The target is a bacterial protein containing a flavin reductase-like domain.

Target sequence: MKIEIGKDFPQCFIPSYPEEFKLFSHFETTARIPTVLLAIITWKENGKPNVCFHAWSCFHGDKIAFFAVMGNLYQHTHTYANIQREKCFCINFLPISYYDKLIDTINHNNYEADEFSVGKFALINAKTIHAPMIQEAFINMECTLKETLDLSGAGITAMMIGQVPHISVEEEYAQGYEKRYGKDGFMMLVPGPQDLKTGEPNQSAIATINIEKYD

Starting binder, a 90-residue minibinder: GMPSVEMKISPKDMSKKLKKLMKNEDLRVAFANPKFDPQHPGSTVYDMVVSAGGEEYLAVAVVNKKTNEAVLYGGKDMPDDVFDALAKAL

Predicted complex (target, then binder):
Amino acid sequence: MKIEIGKDFPQCFIPSYPEEFKLFSHFETTARIPTVLLAIITWKENGKPNVCFHAWSCFHGDKIAFFAVMGNLYQHTHTYANIQREKCFCINFLPISYYDKLIDTINHNNYEADEFSVGKFALINAKTIHAPMIQEAFINMECTLKETLDLSGAGITAMMIGQVPHISVEEEYAQGYEKRYGKDGFMMLVPGPQDLKTGEPNQSAIATINIEKYD
Amino acid sequence: GMPSVEMKISPKDMSKKLKKLMKNEDLRVAFANPKFDPQHPGSTVYDMVVSAGGEEYLAVAVVNKKTNEAVLYGGKDMPDDVFDALAKAL
């Protein structure tokens, strides 16, 4: 038996106030789909690096070109402004062992970067675009901005689509399944959904891949 | 672009002030449950709808849980007087 969710929000949802789910999409809290947790790095206008986590993403190939789709990117962030100005960005994939170090880097609001080692990461220049790369990332994906789409028109978030001309892969991670798909590989954000039986919010989690089946 | 203002406020106090504004007829604020977003780790994010003058506008507040440093952002269509009134009320 399935729980059906349409235009009306679930009856078990207890809104913080009467109109919450008339004004905000209840689908964002029910369909919290896990995605890869990645880091976007860009240059600020002052020449200092900027690192931001991102999750709601997908990757699209149309046989001619390959695209990274960054959904739900807040327009108030430095990342958004930097991408709009520079027309490029670098996506970095790091293992979960770097999670706390990435958090420190992202949350350091007074860091003047008189040292290049932002959060003690080694930064190098991207090969094809005007962006830094995190050297410790096992995959660096260079992106040129192709489209910016604000689907609601509200000026709060946007979908930013980058065409990928270049990827750098650490040699240890170039082998099949060994490093990329396990404890030392891709991080996954598991966003906590609002419970469909109780209406309570759940905590988000960070996970790694455990392969159960090959095809 | 987006109007913004910095303030110092805890997540608890922000939630309290926003709940009070839910009852304000001239500047009514509704907000989604405060959430974690990876774009603002260590902070609580408040997505808001602001109703003023018969119109609705979007806004976002980001409140650092450790430092209580916060920023309020208005959507691009929000009139300056509405944004200023919201900022004053918080």

The site is built largely from target loops, including those bearing Tyr17, Tyr74, His76 and Ile156, with neighboring helices and strands contributing. Structures and outcomes here are all computed, so no effect on binding has been measured. Every replacement is in the binder, and each mutant is made from, and compared with, the best design so far.

Changing glutamine 39 to aspartate and methionine 48 to leucine yields a binder predicted to grip less firmly than the starting design. The binder's loop residue Gln39 hydrogen-bonds to the backbone of target Asn72 and Tyr74, while its strand residue Met48 only grazes target Phe24. The mutant cannot be placed reliably. Shorter and unable to donate hydrogen bonds, aspartate is the likelier cause, though the replacements are not separated.

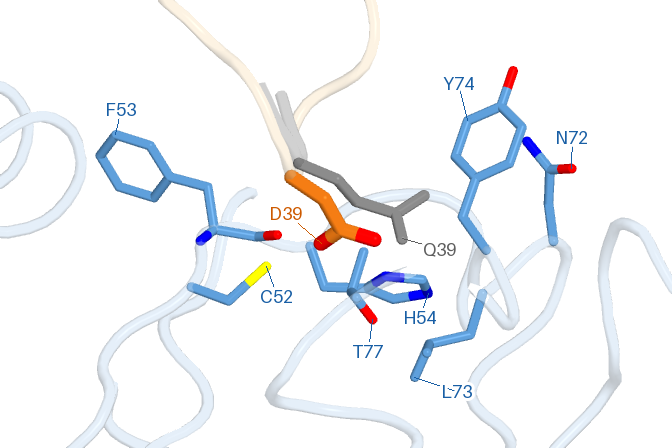
Glutamine 39 to aspartate near target Asn72 and Tyr74, with the old side chain gray, the new one orange and target residues blue. Each close-up shows one of several predicted models, with close polar atoms joined by dashes; the description keeps to bonds found in a majority of the models.

With phenylalanine 36 to threonine and tyrosine 73 to leucine, predicted affinity decreases. The binder's Phe36, in a loop, rests on target Leu189, and its Tyr73, on a strand, lies against target His76. No dependable binding mode emerges, perhaps because smaller side chains cannot cover the same surface as these rings.

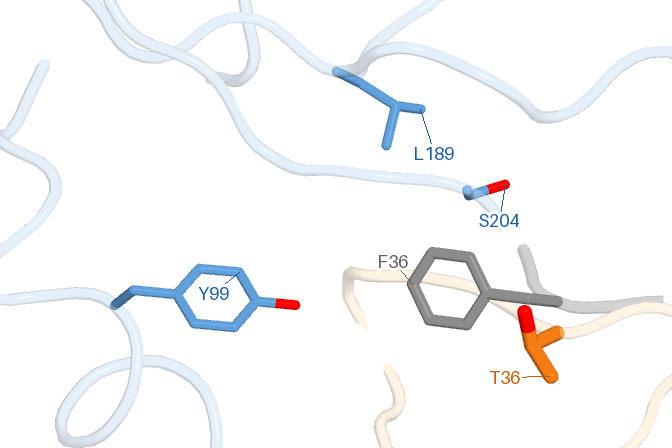
Phenylalanine 36 to threonine near target Leu189 and Ser204.

The binder with methionine 22 to phenylalanine and glycine 42 to asparagine is a far stronger predicted hit. In the binder's first helix, Phe22 keeps methionine's contact with target Tyr17 and also reaches target Glu19. In the loop, where glycine made no steady contact, Asn42 hydrogen-bonds to target Asn107. Broader packing and a well-matched amide could each contribute. Both replacements are carried forward.

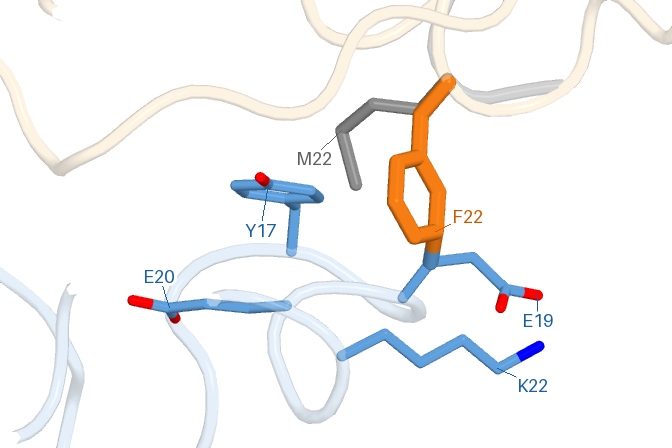
Methionine 22 to phenylalanine near target Tyr17 and Glu19.

Proline 38 to isoleucine is predicted to be unfavorable for binding. Either side chain at this loop position touches target Leu37, Phe53, His54 and Leu189, but in the mutant the binder's Phe36 loses target Leu189. Proline restricts the backbone, so it may help hold its neighbor in place.

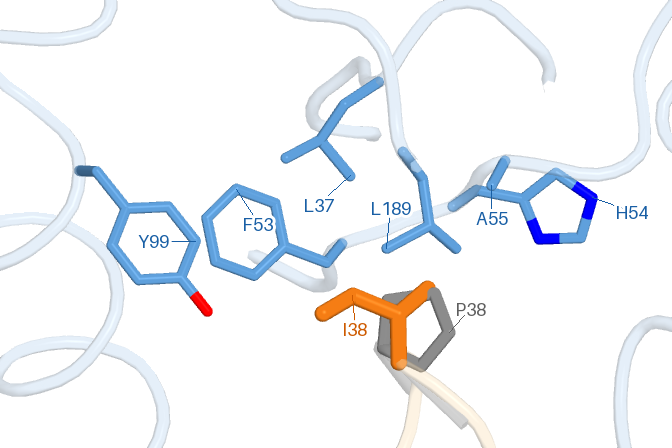
Proline 38 to isoleucine near target Leu37, Phe53, His54 and Leu189.

Changing phenylalanine 36 to aspartate and tyrosine 73 to alanine yields a binder expected to grip far less firmly. The rings that covered target Leu189, Ser204 and His76 are gone, and the mutant's placement is uncertain. A charge beside leucine is probably costly, as is trimming tyrosine to alanine, but neither position is tested alone.

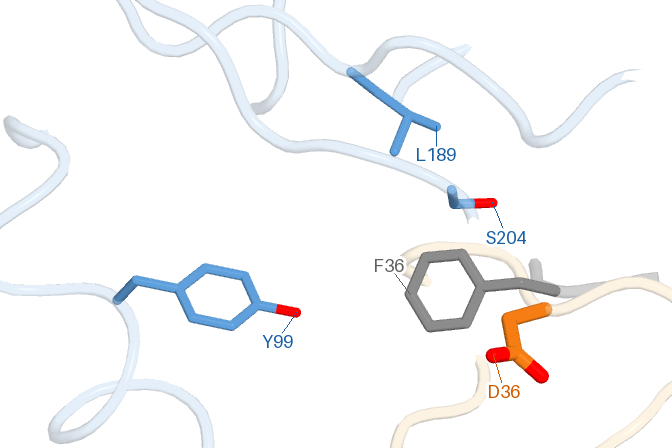
Phenylalanine 36 to aspartate near target Leu189 and Ser204.

As a result of arginine 28 to serine and aspartate 37 to leucine, computed affinity falls sharply. The binder's strand residue Arg28 formed a salt bridge with target Glu19 at the start, but in the best design so far it sits near the like-charged target Lys22. Its loop residue Asp37 leans on target Tyr74. The mutant has no trustworthy placement. Any relief of repulsion seems outweighed, possibly by the loss of a polar side chain at 37.

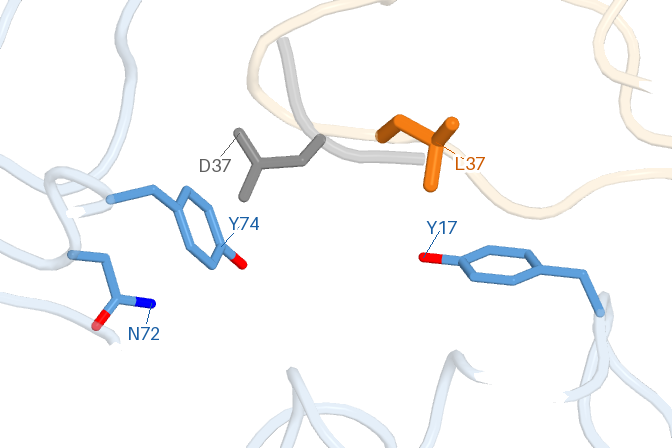
Aspartate 37 to leucine near target Asn72 and Tyr74.

The binder with asparagine 42 to tyrosine and lysine 76 to leucine is a weaker predicted hit. Tyr42 trades the hydrogen bond to target Asn107 for one to target Asp104, and lies against target Ile103 and Asn107. Leu76, also in a binder loop, keeps the backbone hydrogen bond with target Ala154 but shifts its packing from there to Gly155. The binder's Met2 also picks up target Gln75. These contacts do not clearly explain the decline.

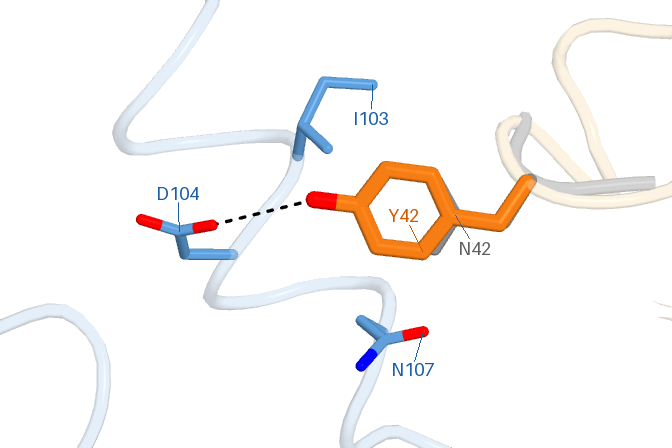
Asparagine 42 to tyrosine near target Ile103, Asp104 and Asn107.

Glutamine 39 to lysine with leucine 58 to arginine is predicted to be highly unfavorable. The binder's Gln39 nestles among target Cys52, Leu73 and Tyr74 while bonding to the backbone, and its strand residue Leu58 covers target Ala154 and Ile156. No reliable complex results, plausibly because long, charged side chains suit neither the snug pocket nor the nonpolar patch.

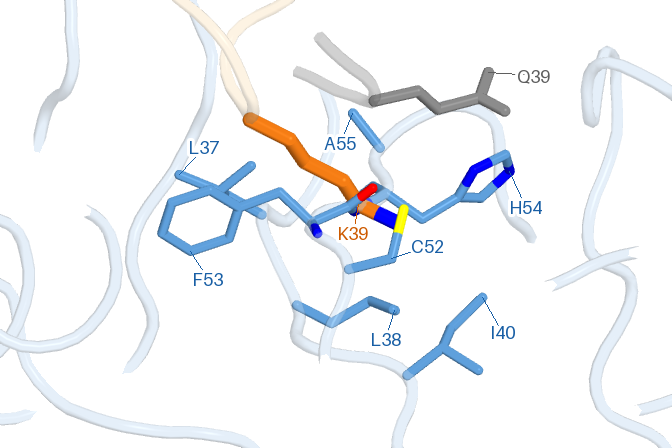
Glutamine 39 to lysine near target Cys52, Phe53 and His54.

Changing aspartate 37 to tyrosine and proline 38 to arginine yields a binder modelled to grip much less firmly. Previously Asp37 met target Tyr74, and Pro38 sat against target Leu37, Phe53, His54 and Leu189. Now the binding mode is unresolved. Both newcomers are bulky, and arginine probably sacrifices loop rigidity while bringing charge to a mostly hydrophobic surface.

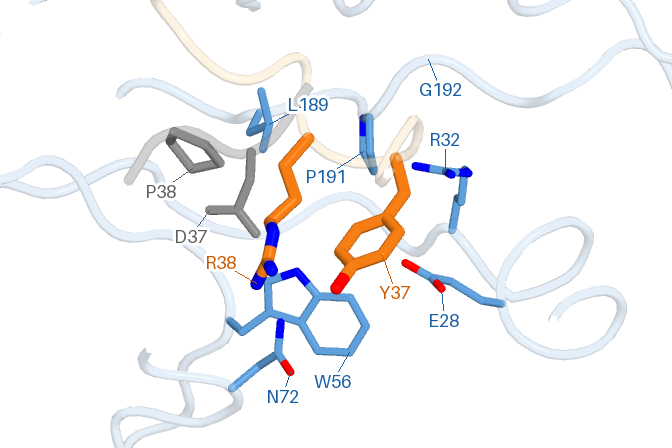
Aspartate 37 to tyrosine and proline 38 to arginine near target Trp56, Asn72 and Leu189.

With phenylalanine 22 to leucine and glutamine 39 to phenylalanine, predicted affinity drops steeply. The binder gives up the ring against target Tyr17 and Glu19, along with the amide that bonds to the backbone of target Asn72 and Tyr74. It cannot be positioned with confidence. Phenylalanine's inability to form those bonds is a plausible cause, though the helix replacement may share the blame.

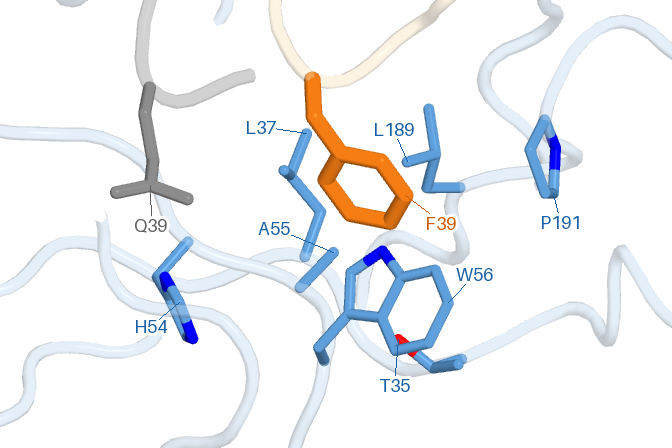
Glutamine 39 to phenylalanine near target Leu37, His54 and Trp56.

The binder with aspartate 37 to glutamate is a stronger predicted hit. Both side chains lie against target Tyr74, so the contacts alone do not explain the gain. Glutamate keeps the charge and adds a methylene, which may let its carboxylate settle more comfortably. The replacement is carried forward.

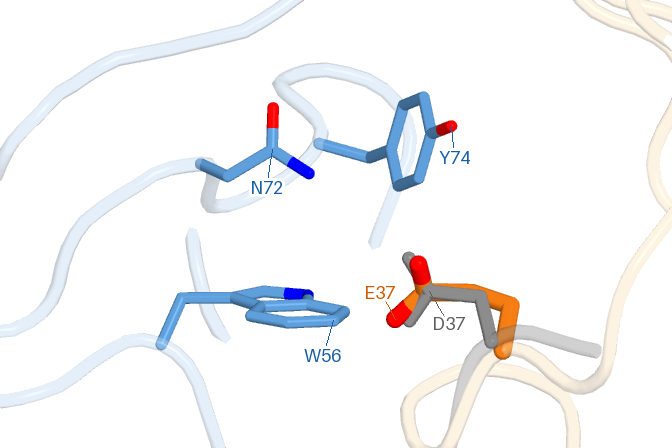
Aspartate 37 to glutamate near target Trp56, Asn72 and Tyr74.

Valine 60 to alanine with valine 62 to isoleucine, both on one strand, is predicted to be unfavorable. Ala60 hardly reaches target Ile156, which valine covered. Ile62 firms up a marginal contact with target His76, but the binder's His40 stops packing there. The binder's Glu37 gains a hydrogen bond to target Trp56, and its Pro38 now touches that ring. The lost packing may outweigh these additions.

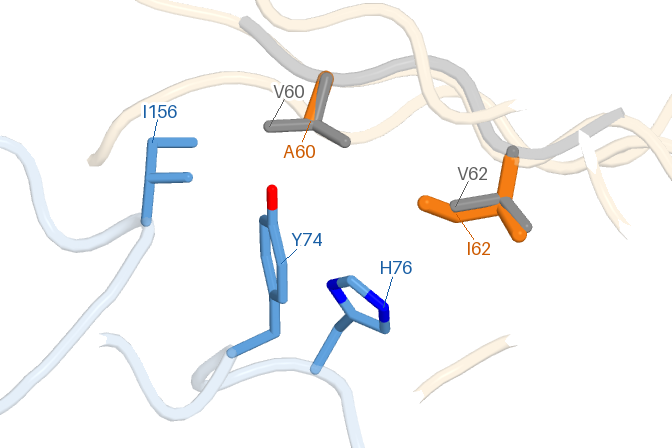
Valine 60 to alanine and valine 62 to isoleucine near target His76 and Ile156.

Changing glutamate 6 to lysine and leucine 58 to tyrosine yields a binder predicted to grip more firmly. Position 6, on the first strand, makes no steady target contact either way. Tyr58 covers target Ala154 and Ile156 as leucine did, with a broader face. Elsewhere, the binder's Glu37 hydrogen-bonds to target Trp56, its Pro38 touches the same ring, and its Asp47 packs against target Tyr74. Its Met2 and Lys76 stop packing against target Ile156 and Ala154, respectively. Tyrosine is the likelier contributor, but the charge reversal cannot be excluded. Both are carried forward.

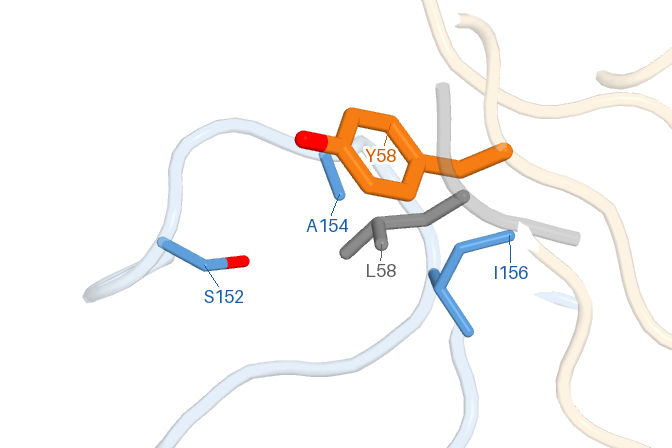
Leucine 58 to tyrosine near target Ala154 and Ile156.

As a result of alanine 32 to isoleucine, expected affinity decreases. This loop position touches target Phe24 before and after, so the contacts offer no explanation. The larger, branched side chain may crowd the loop.

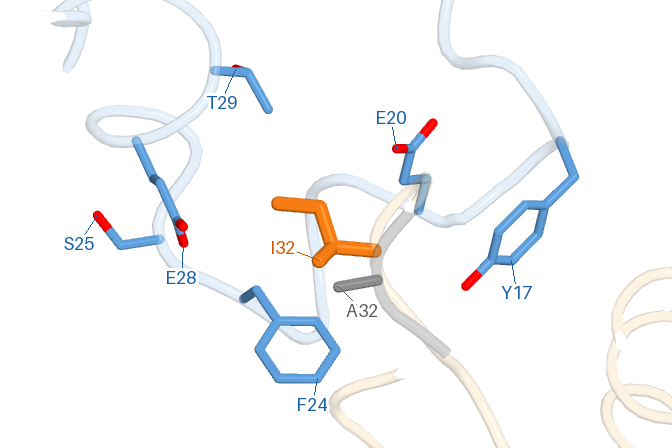
Alanine 32 to isoleucine near target Glu20 and Phe24.

The binder with glutamate 37 to aspartate is a weaker predicted hit. Asp37 stays against target Tyr74 but loses the hydrogen bond to target Trp56. The binder's Pro38 and Gln39 lose target Trp56 and His54, respectively, while its Lys35 swaps packing on target Arg32 for a salt bridge with target Glu28. Together with the earlier opposite replacement, this suggests that glutamate's extra reach matters.

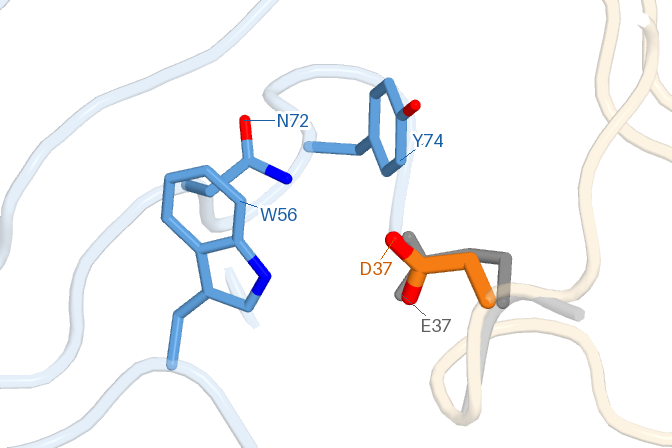
Glutamate 37 to aspartate near target Trp56, Asn72 and Tyr74.

The best design overall combines glutamate 6 to lysine, methionine 22 to phenylalanine, aspartate 37 to glutamate, glycine 42 to asparagine and leucine 58 to tyrosine. It is predicted to bind far better than the starting design, with a confidently modelled interface.

Final sequence: GMPSVKMKISPKDMSKKLKKLFKNEDLRVAFANPKFEPQHPNSTVYDMVVSAGGEEYYAVAVVNKKTNEAVLYGGKDMPDDVFDALAKAL

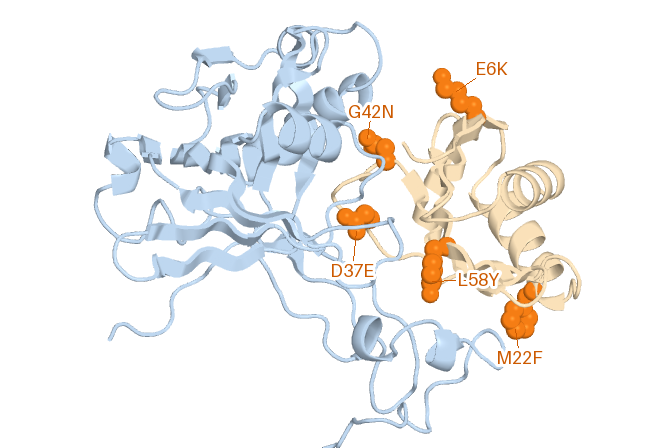
The final complex, with the target pale blue, the binder pale orange and side chains that differ from the start as orange spheres.

Against this target, the predictions favor an interface centered on the binder loop from 36 to 42. Single replacements support glutamate over aspartate at 37, beside target Trp56 and Tyr74, and proline over isoleucine at 38, against target Phe53 and Leu189. They also support a small alanine at 32, by target Phe24.

Paired replacements suggest, less certainly, an aromatic ring at 36 for target Leu189, glutamine at 39 for the backbone of target Asn72 and Tyr74, and asparagine at 42 for target Asn107. Around that loop, the models favor rings at binder positions 22, 58 and 73, facing target Tyr17, Ile156 and His76, respectively, with valine at 60 also covering Ile156. They argue against charges at 36, 38, 39 or 58, bulky uncharged residues at 37, and shrinking side chains that cover the target's nonpolar patches.